The starting design was an 87-residue helical minibinder, set with its first and third helices against a STAS domain-containing protein from Silvanigrellales.

Target sequence: MTDALLFDWKKEDYVAISGMVDEHADFSPLFNKNLEKLFLDLKNVNRINSSGVRRWVIALEKLRDVELHYINCSFSVVEQLSMVPEFLTKKSHVESFDARYVCENCNTSQVVTLVVGYDIEAGLSKYLDGPDRLCPNCKSKMEFDHNPDSYLFFLSNLHNKKK

Starting binder: SPKRTPEQVEQEEKQQRKGAFRDYLNEFRALLAYLREHGEGVDQEDLDDLEEELEALEAAINNPDANFDQINPVFRKAFNRVMKILG

A model of the two together, with the target as the first chain:
């Protein structure tokens, strides 16, 4: 079915996951790979509910020895990372995530990928706003179209990488 | 399409921010109701505590002035209770 989780292995250690993380989510394709690191591209995880969160947290126990890298975290994923820090273990890292910016002058919006450690710093306890960005059309300062206290809260729970 | 009023924009933003918390509230209440009726061996004091925690969560969600810092700790209490009950 088109609603089931799909696992598209781009490399031995890199998988794009798409679909819904709900009560039917099956993460068993990630198990028994004997990998040191695993990159999870979460761009197309479009919905997560509480049952799905529980299933992912349980799945992390089977992945406890794997260094996990969350890449291109969708809006749905980012929202859950702030509410459920159990997604973020000492062996997991958020590499990048999506954010929406709006230009009030042009009445346009833009979805951008923010790279942790380049566009935005991990480990801060609170953010006042998203990183500054200029509208590509009119060069006015764009507005970060999320509540930074909630959307960016997960950054305070990340275990920083060494340089 | 018609322009949204400032009041409509504000309401939509509040709904988005609170939508995930409300989804959890609804699912946990359904779970609580199920366990009250069918939960053999479940500690009834845990169910009573969960009910109180969900009432507090609902009040926090419905507070028009509440932000994430005010709602999330209340949510975390209920979330941790559910995880304990489900073991």
């Amino acid at each position: 079915m088109t609603d089931a989780l799909l696992f598209d292995w781009k490399k031995e250690d890199y998988v794009a996951i798409s679909g819904m993380v709900d009560e039917h989510a099956d993460f068993s394709p990630l198990f028994n790979k004997n990998l040191e690191k695993l990159f999870l591209d979460l761009k197309n995880v479009n919905r997560i509910n509480s049952s799905g969160v529980r299933r992912w947290v349980i799945a992390l126990e089977k992945l406890r020895d794997v260094e996990l890298h969350y890449i291109n975290c969708s809006f749905s994923v980012v929202e859950q990372l702030s509410m459920v820090p159990e997604f973020l273990t000492k062996k997991s890292h958020v590499e990048s995530f999506d954010a929406r910016y709006v230009c009030e002058n042009c009445n346009t919006s833009q979805v951008v990928t923010l790279v942790v450690g380049y566009d935005i710093e991990a480990g801060l306890s609170k953010y006042l706003d998203g990183p500054d960005r200029l509208c590509p059309n009119c060069k006015s300062k764009m507005e970060f179209d999320h509540n930074p206290d909630s959307y960016l809260f997960f950054l305070s729970n990340l275990h920083n990488k060494k340089k | 399409s018609p322009k949204r009023t400032p009041e409509q924009v504000e309401q939509e933003e509040k709904q988005q921010r609170k939508g995930a918390f409300r989804d959890y509230l609804n699912e946990f209440r359904a779970l609580l109701a199920y366990l009250r009726e069918h939960g053999e061996g479940v500690d009834q004091e845990d169910l009573d505590d969960l009910e109180e925690e969900l009432e507090a969560l609902e009040a926090a969600i419905n507070n028009p002035d509440a932000n994430f810092d005010q709602i999330n700790p209340v949510f975390r209490k209920a979330f941790n209770r559910v995880m304990k009950i489900l073991g």

All structures and binding outcomes here were computed predictions, and none was measured in an experiment.

Binder residues A20, F21, Y24 and F75 gathered around the target's M83. On helix 1, Y24 also hydrogen-bonded to target Q80, and E27 to target S50. On helix 3, F68 lay against target S82, S150 and F153, while D69 sat near the similarly charged target D149. Further along that helix, R76 formed a salt bridge with target E86, F79 covered target V53 and V84, and the binder's own M83 and L86 rested against target R54.

## Variant 1: E13H

With E13H, on helix 1, the modelled interface improved. The glutamate had made no lasting contact with the target. Histidine settled against the target loop of D145, H146 and N147 and hydrogen-bonded to both the side chain and the backbone of D145. A ring able to donate hydrogen bonds probably suited this acidic spot better than another carboxylate. This variant became the current lead.

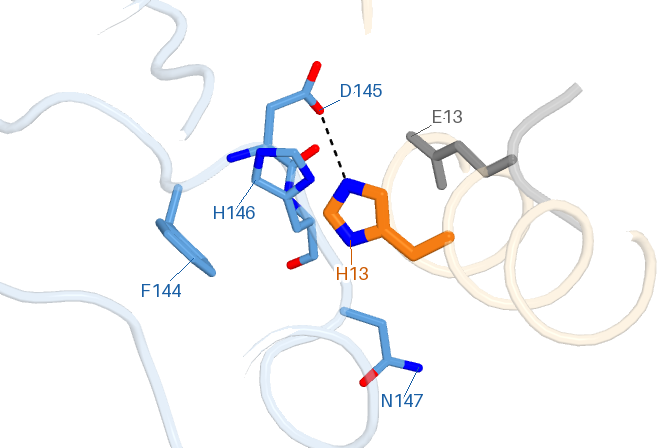
E13H beside target F144, D145, H146 and N147, with the old side chain in gray, the new one in orange and target residues in blue. Only one of the repeated predictions is pictured each time, with dashes for its possible hydrogen bonds; the text goes by what most predictions agree on, which may be fewer bonds.

## Variant 2: F68L

The helix 3 swap F68L was predicted to bind far worse than the current lead. Phenylalanine had spanned target S82, S150 and F153, whereas leucine only grazed S150. Leucine is hydrophobic too, but it apparently lacked the reach and flat surface needed to fill this site. F68 stayed.

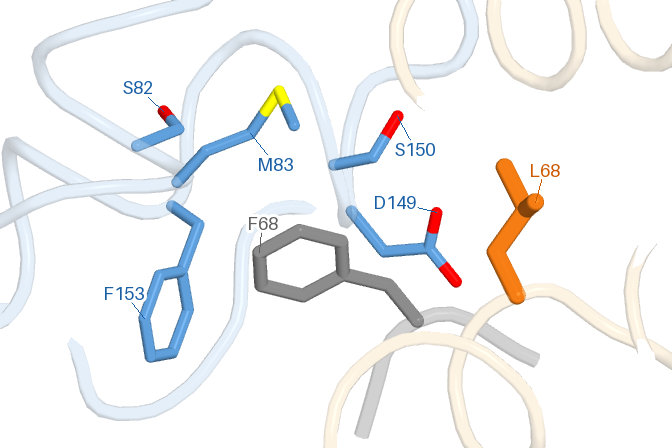
F68L among target S82, M83, D149, S150 and F153.

## Variant 3: D69I

One position along, D69I left predicted binding about the same. It removed a negative charge from the neighbourhood of target D149 and put a hydrophobic side chain against target F153. Both changes looked chemically reasonable, so the contacts did not explain the lack of a gain. The swap was not kept.

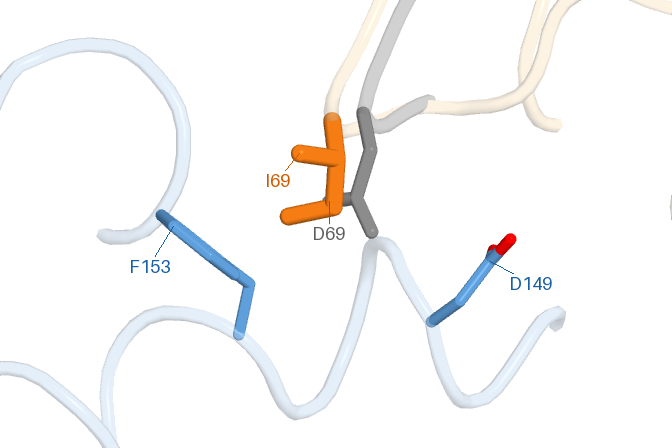
D69I with target D149 and F153.

## Variant 4: F68Y

F68Y underperformed in silico. Tyrosine hydrogen-bonded to the backbone of target S82 and still lay against S150, but it lost phenylalanine's close fit with S82 and F153. Accommodating the hydroxyl may have shifted the ring, costing more than the new bond returned. The current lead kept its phenylalanine.

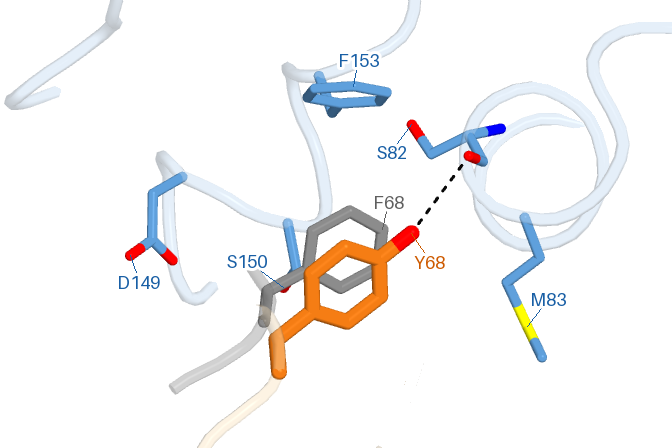
F68Y shown with target S82, M83, D149, S150 and F153.

## Variant 5: R17Y

R17Y, one helical turn from the binder's H13, outperformed the current lead in silico. Arginine had only brushed target N147, while tyrosine rested against both N147 and S150. A rigid ring plausibly gave these small polar residues a steadier surface than a flexible, charged chain had. The swap was carried forward, making the current lead E13H/R17Y.

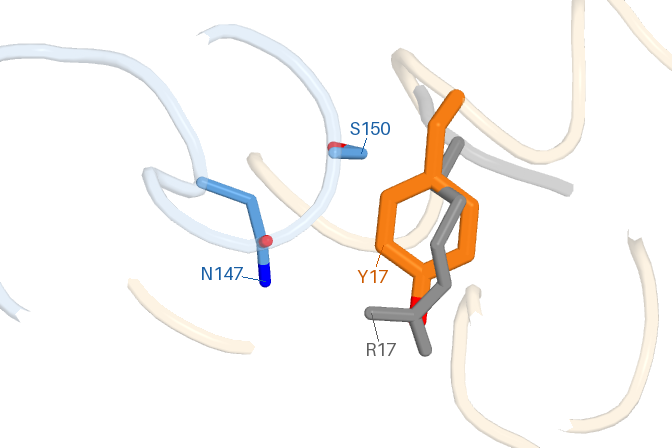
R17Y next to target N147 and S150.

## Variant 6: F79M

The modelled interface deteriorated sharply with F79M. On helix 3, the phenylalanine had covered the hydrophobic pair of target V53 and V84, and methionine kept only a faint touch on V84. Elsewhere, binder F68 lost a contact it had in the current lead with target M83. The ring at position 79 may therefore have helped seat the whole helix, and it was retained.

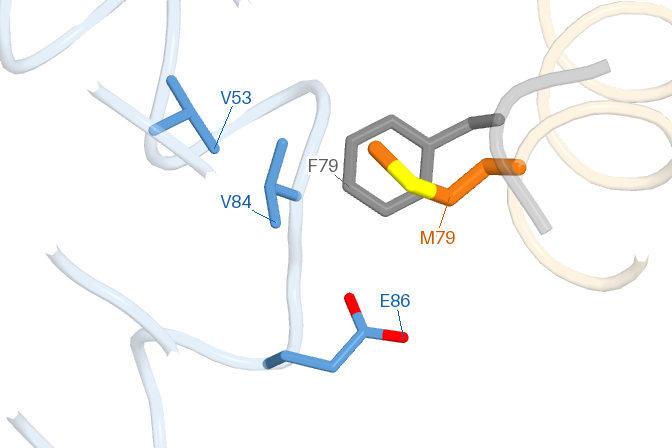
F79M near target V53, V84 and E86.

## Variant 7: D69R

D69R was predicted to bind better. In the current lead, the aspartate had no stable partner on the target. Arginine formed a salt bridge with target D149, hydrogen-bonded to the backbone of S125, and lay along K126, D149 and F153. Binder H13 also regained its bond to the backbone of target D145, which came and went between models.

Isoleucine had removed the same negative charge and reached F153 without benefit, so the gain probably came from arginine's positive charge and longer reach. The current lead became E13H/R17Y/D69R.

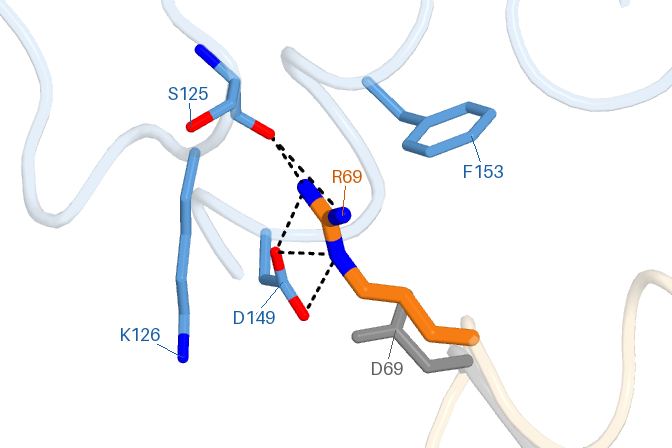
D69R with target S125, K126, D149 and F153.

## Variant 8: F68W

With F68W, the design performed much as before in silico. Tryptophan met the same target residues as phenylalanine now did: S82, M83, S150 and F153. Meanwhile, binder Y17 lost contact with target S150, and H13 lost its bond to the target's D145 backbone. Together with the leucine and tyrosine results, this suggested that the site favored an aromatic ring without a hydroxyl at its tip, and that extra size added nothing. F68 remained.

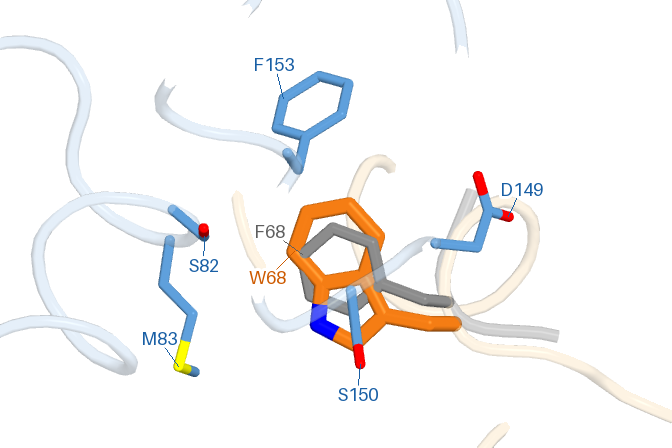
F68W amid target S82, M83, D149, S150 and F153.

## Variant 9: S1G

S1G, at the binder's N-terminus, made no real difference to predicted binding. Serine had hydrogen-bonded through its backbone to target N107, and glycine left only a glancing contact there. A bond at a chain end, likely mobile and exposed to water, may have been worth little. The current lead was unchanged.

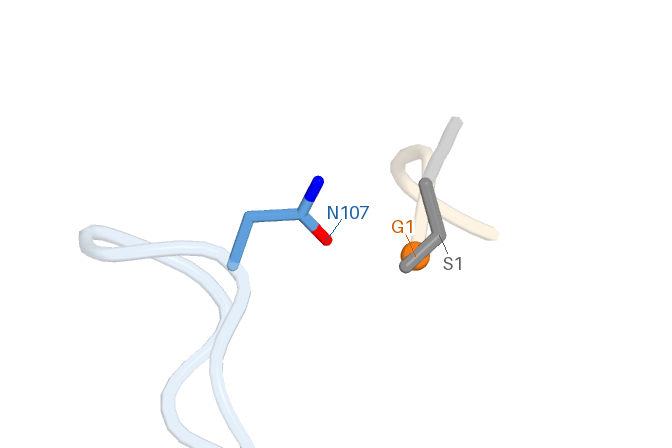
S1G beside target N107.

## Variant 10: M83E

Swapping the binder's own methionine, M83E, left the modelled interface about as good as before. This helix 3 residue had leaned on target R54 and V57. Glutamate exchanged those contacts for a salt bridge with R54, and binder H13 again lost its bond to the backbone of target D145. Charge pairing seemed roughly to replace the lost packing, and the swap was not adopted.

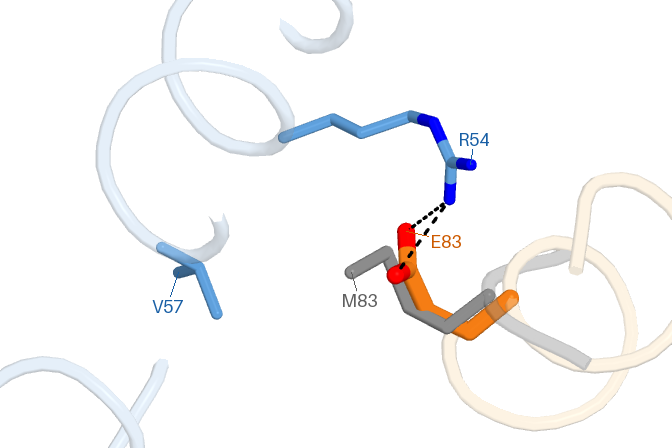
Binder M83E with target R54 and V57.

## Variant 11: F21W

On helix 1, F21W underperformed by a wide margin in silico. Either ring touched target M83, but the surroundings changed. Binder Y17 left target N147 for E79, M83 and the backbone of S150. Binder F68 lost target M83, and H13 lost its bond to the target's D145 backbone.

The larger indole probably crowded the cluster around the target's methionine and displaced its neighbours. A swap can keep its own contact and still disturb an interface. F21 stayed.

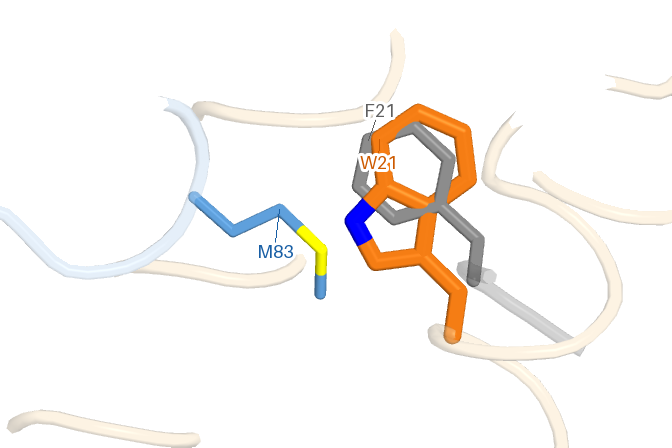
F21W against target M83.

## Variant 12: A20N

Predicted binding held level with A20N. Asparagine kept alanine's contact with target M83 and added a hydrogen bond to target E79. Polar groups must give up bonds to water before they pair, which may be why the addition brought no net gain. The current lead retained alanine at this helix 1 position.

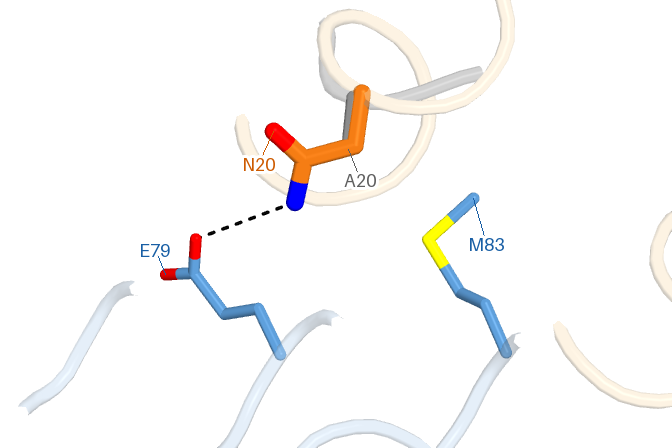
A20N with target E79 and M83.

## Variant 13: Q16R

Q16R, also on helix 1, came out about even with the current lead in silico. Glutamine had skimmed target E79, R100 and D145. Arginine made a salt bridge with D145 and bonded to its backbone, but it also approached the positive R100, and binder H13 lost its own bond to that backbone. The gains and costs plausibly cancelled, and Q16 was kept.

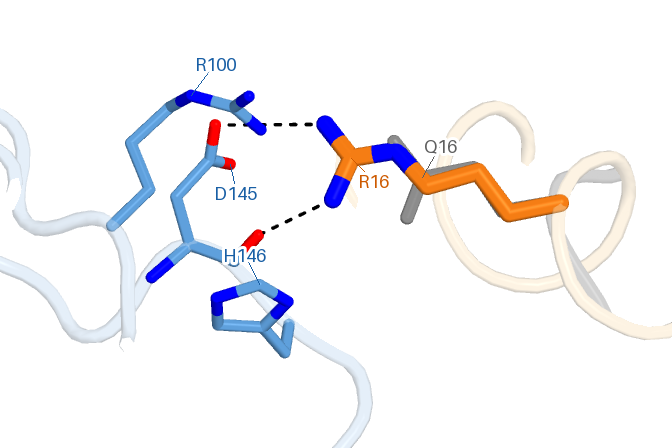
Q16R near target R100, D145 and H146.

## Variant 14: E27R

The charge reversal E27R was predicted to bind worse. Glutamate had nestled against target N49 and S50, hydrogen-bonding to both the side chain and the backbone of S50. Arginine still touched S50 but made neither bond. That serine sat at the start of a target helix, where exposed backbone NH groups generally favor an acceptor such as a carboxylate. Arginine presumably could not fill that role, and E27 remained.

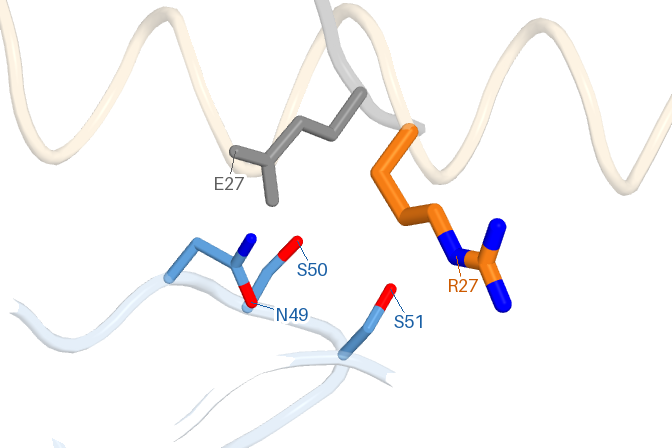
E27R beside target N49, S50 and S51.

## Variant 15: H13W

H13W made the modelled interface deteriorate. Tryptophan covered target D145, H146 and N147 and extended to P148, but histidine's hydrogen bonds to D145 and to the N147 backbone disappeared. Binder Y17 also lost contact with target N147, and the backbone of binder L86 lost a bond to target R54. This loop appeared to reward well-placed hydrogen bonds more than surface coverage, and H13 stayed.

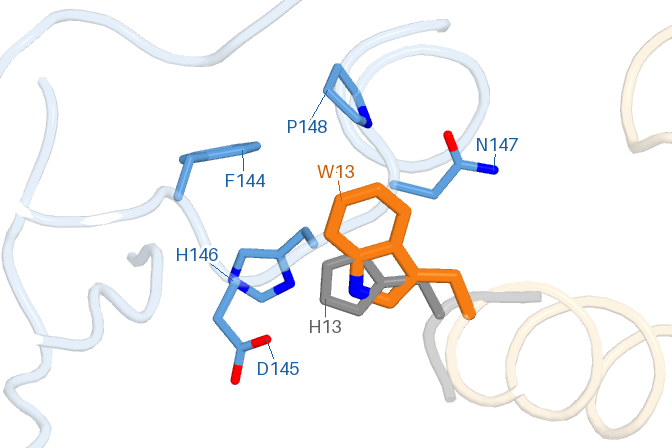
H13W along target F144, D145, H146, N147 and P148.

## Variant 16: Y24N

Y24N underperformed the current lead in silico. From helix 1, tyrosine had stretched across target S50, Q80 and M83 and hydrogen-bonded to Q80. The shorter asparagine bonded only to S50. Binder E27 exchanged its bond to the target's S50 side chain for bonds to S51, binder F79 picked up S50, and binder A20 lost target M83. The new contacts apparently could not make up for the missing ring, and the swap was dropped.

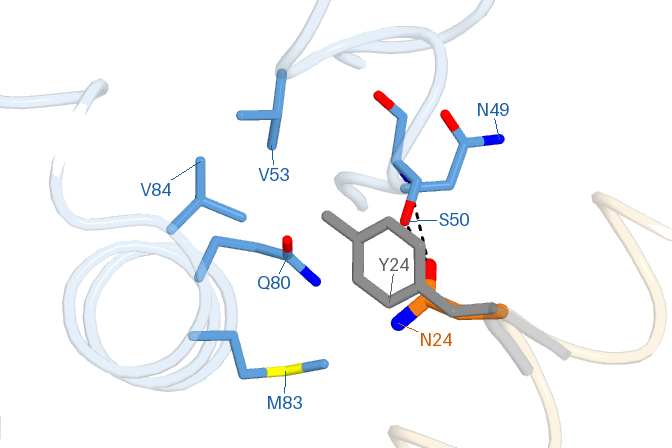
Y24N among target N49, S50, V53, Q80, M83 and V84.

## The resulting design

The best design overall was E13H/R17Y/D69R, which was predicted to bind far better than the start and had a confidently modelled interface.

Final binder: SPKRTPEQVEQEHKQQYKGAFRDYLNEFRALLAYLREHGEGVDQEDLDDLEEELEALEAAINNPDANFRQINPVFRKAFNRVMKILG

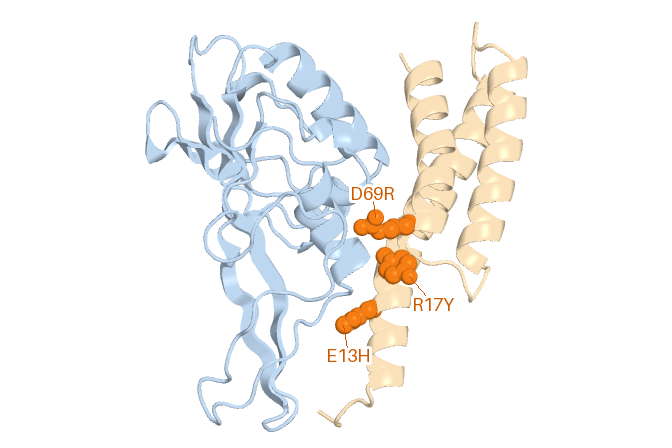
The whole final complex, with the target in pale blue, the binder in pale orange and the side chains from E13H/R17Y/D69R as orange spheres.

For this target, the predictions favored an aromatic core built around its M83 and V84. That meant phenylalanine at binder positions 21 and 79, tyrosine at 24, and phenylalanine or tryptophan at 68. Binder F75 and R76 also contacted this region, although no variant tested them.

Around that core, the predictions favored side chains matched to particular polar partners: histidine at 13 to bond with the target's D145 to N147 loop, tyrosine at 17 against target N147 and S150, glutamate at 27 to accept bonds from target S50, and arginine at 69 to pair with target D149. Binder positions 1, 16, 20 and 83 tolerated the single swap tried at each, without gain.

The changes to avoid, according to the models, were removing the ring at binder position 24, 68 or 79, adding a hydroxyl at 68, enlarging 13 or 21 to tryptophan, and reversing the charge at 27.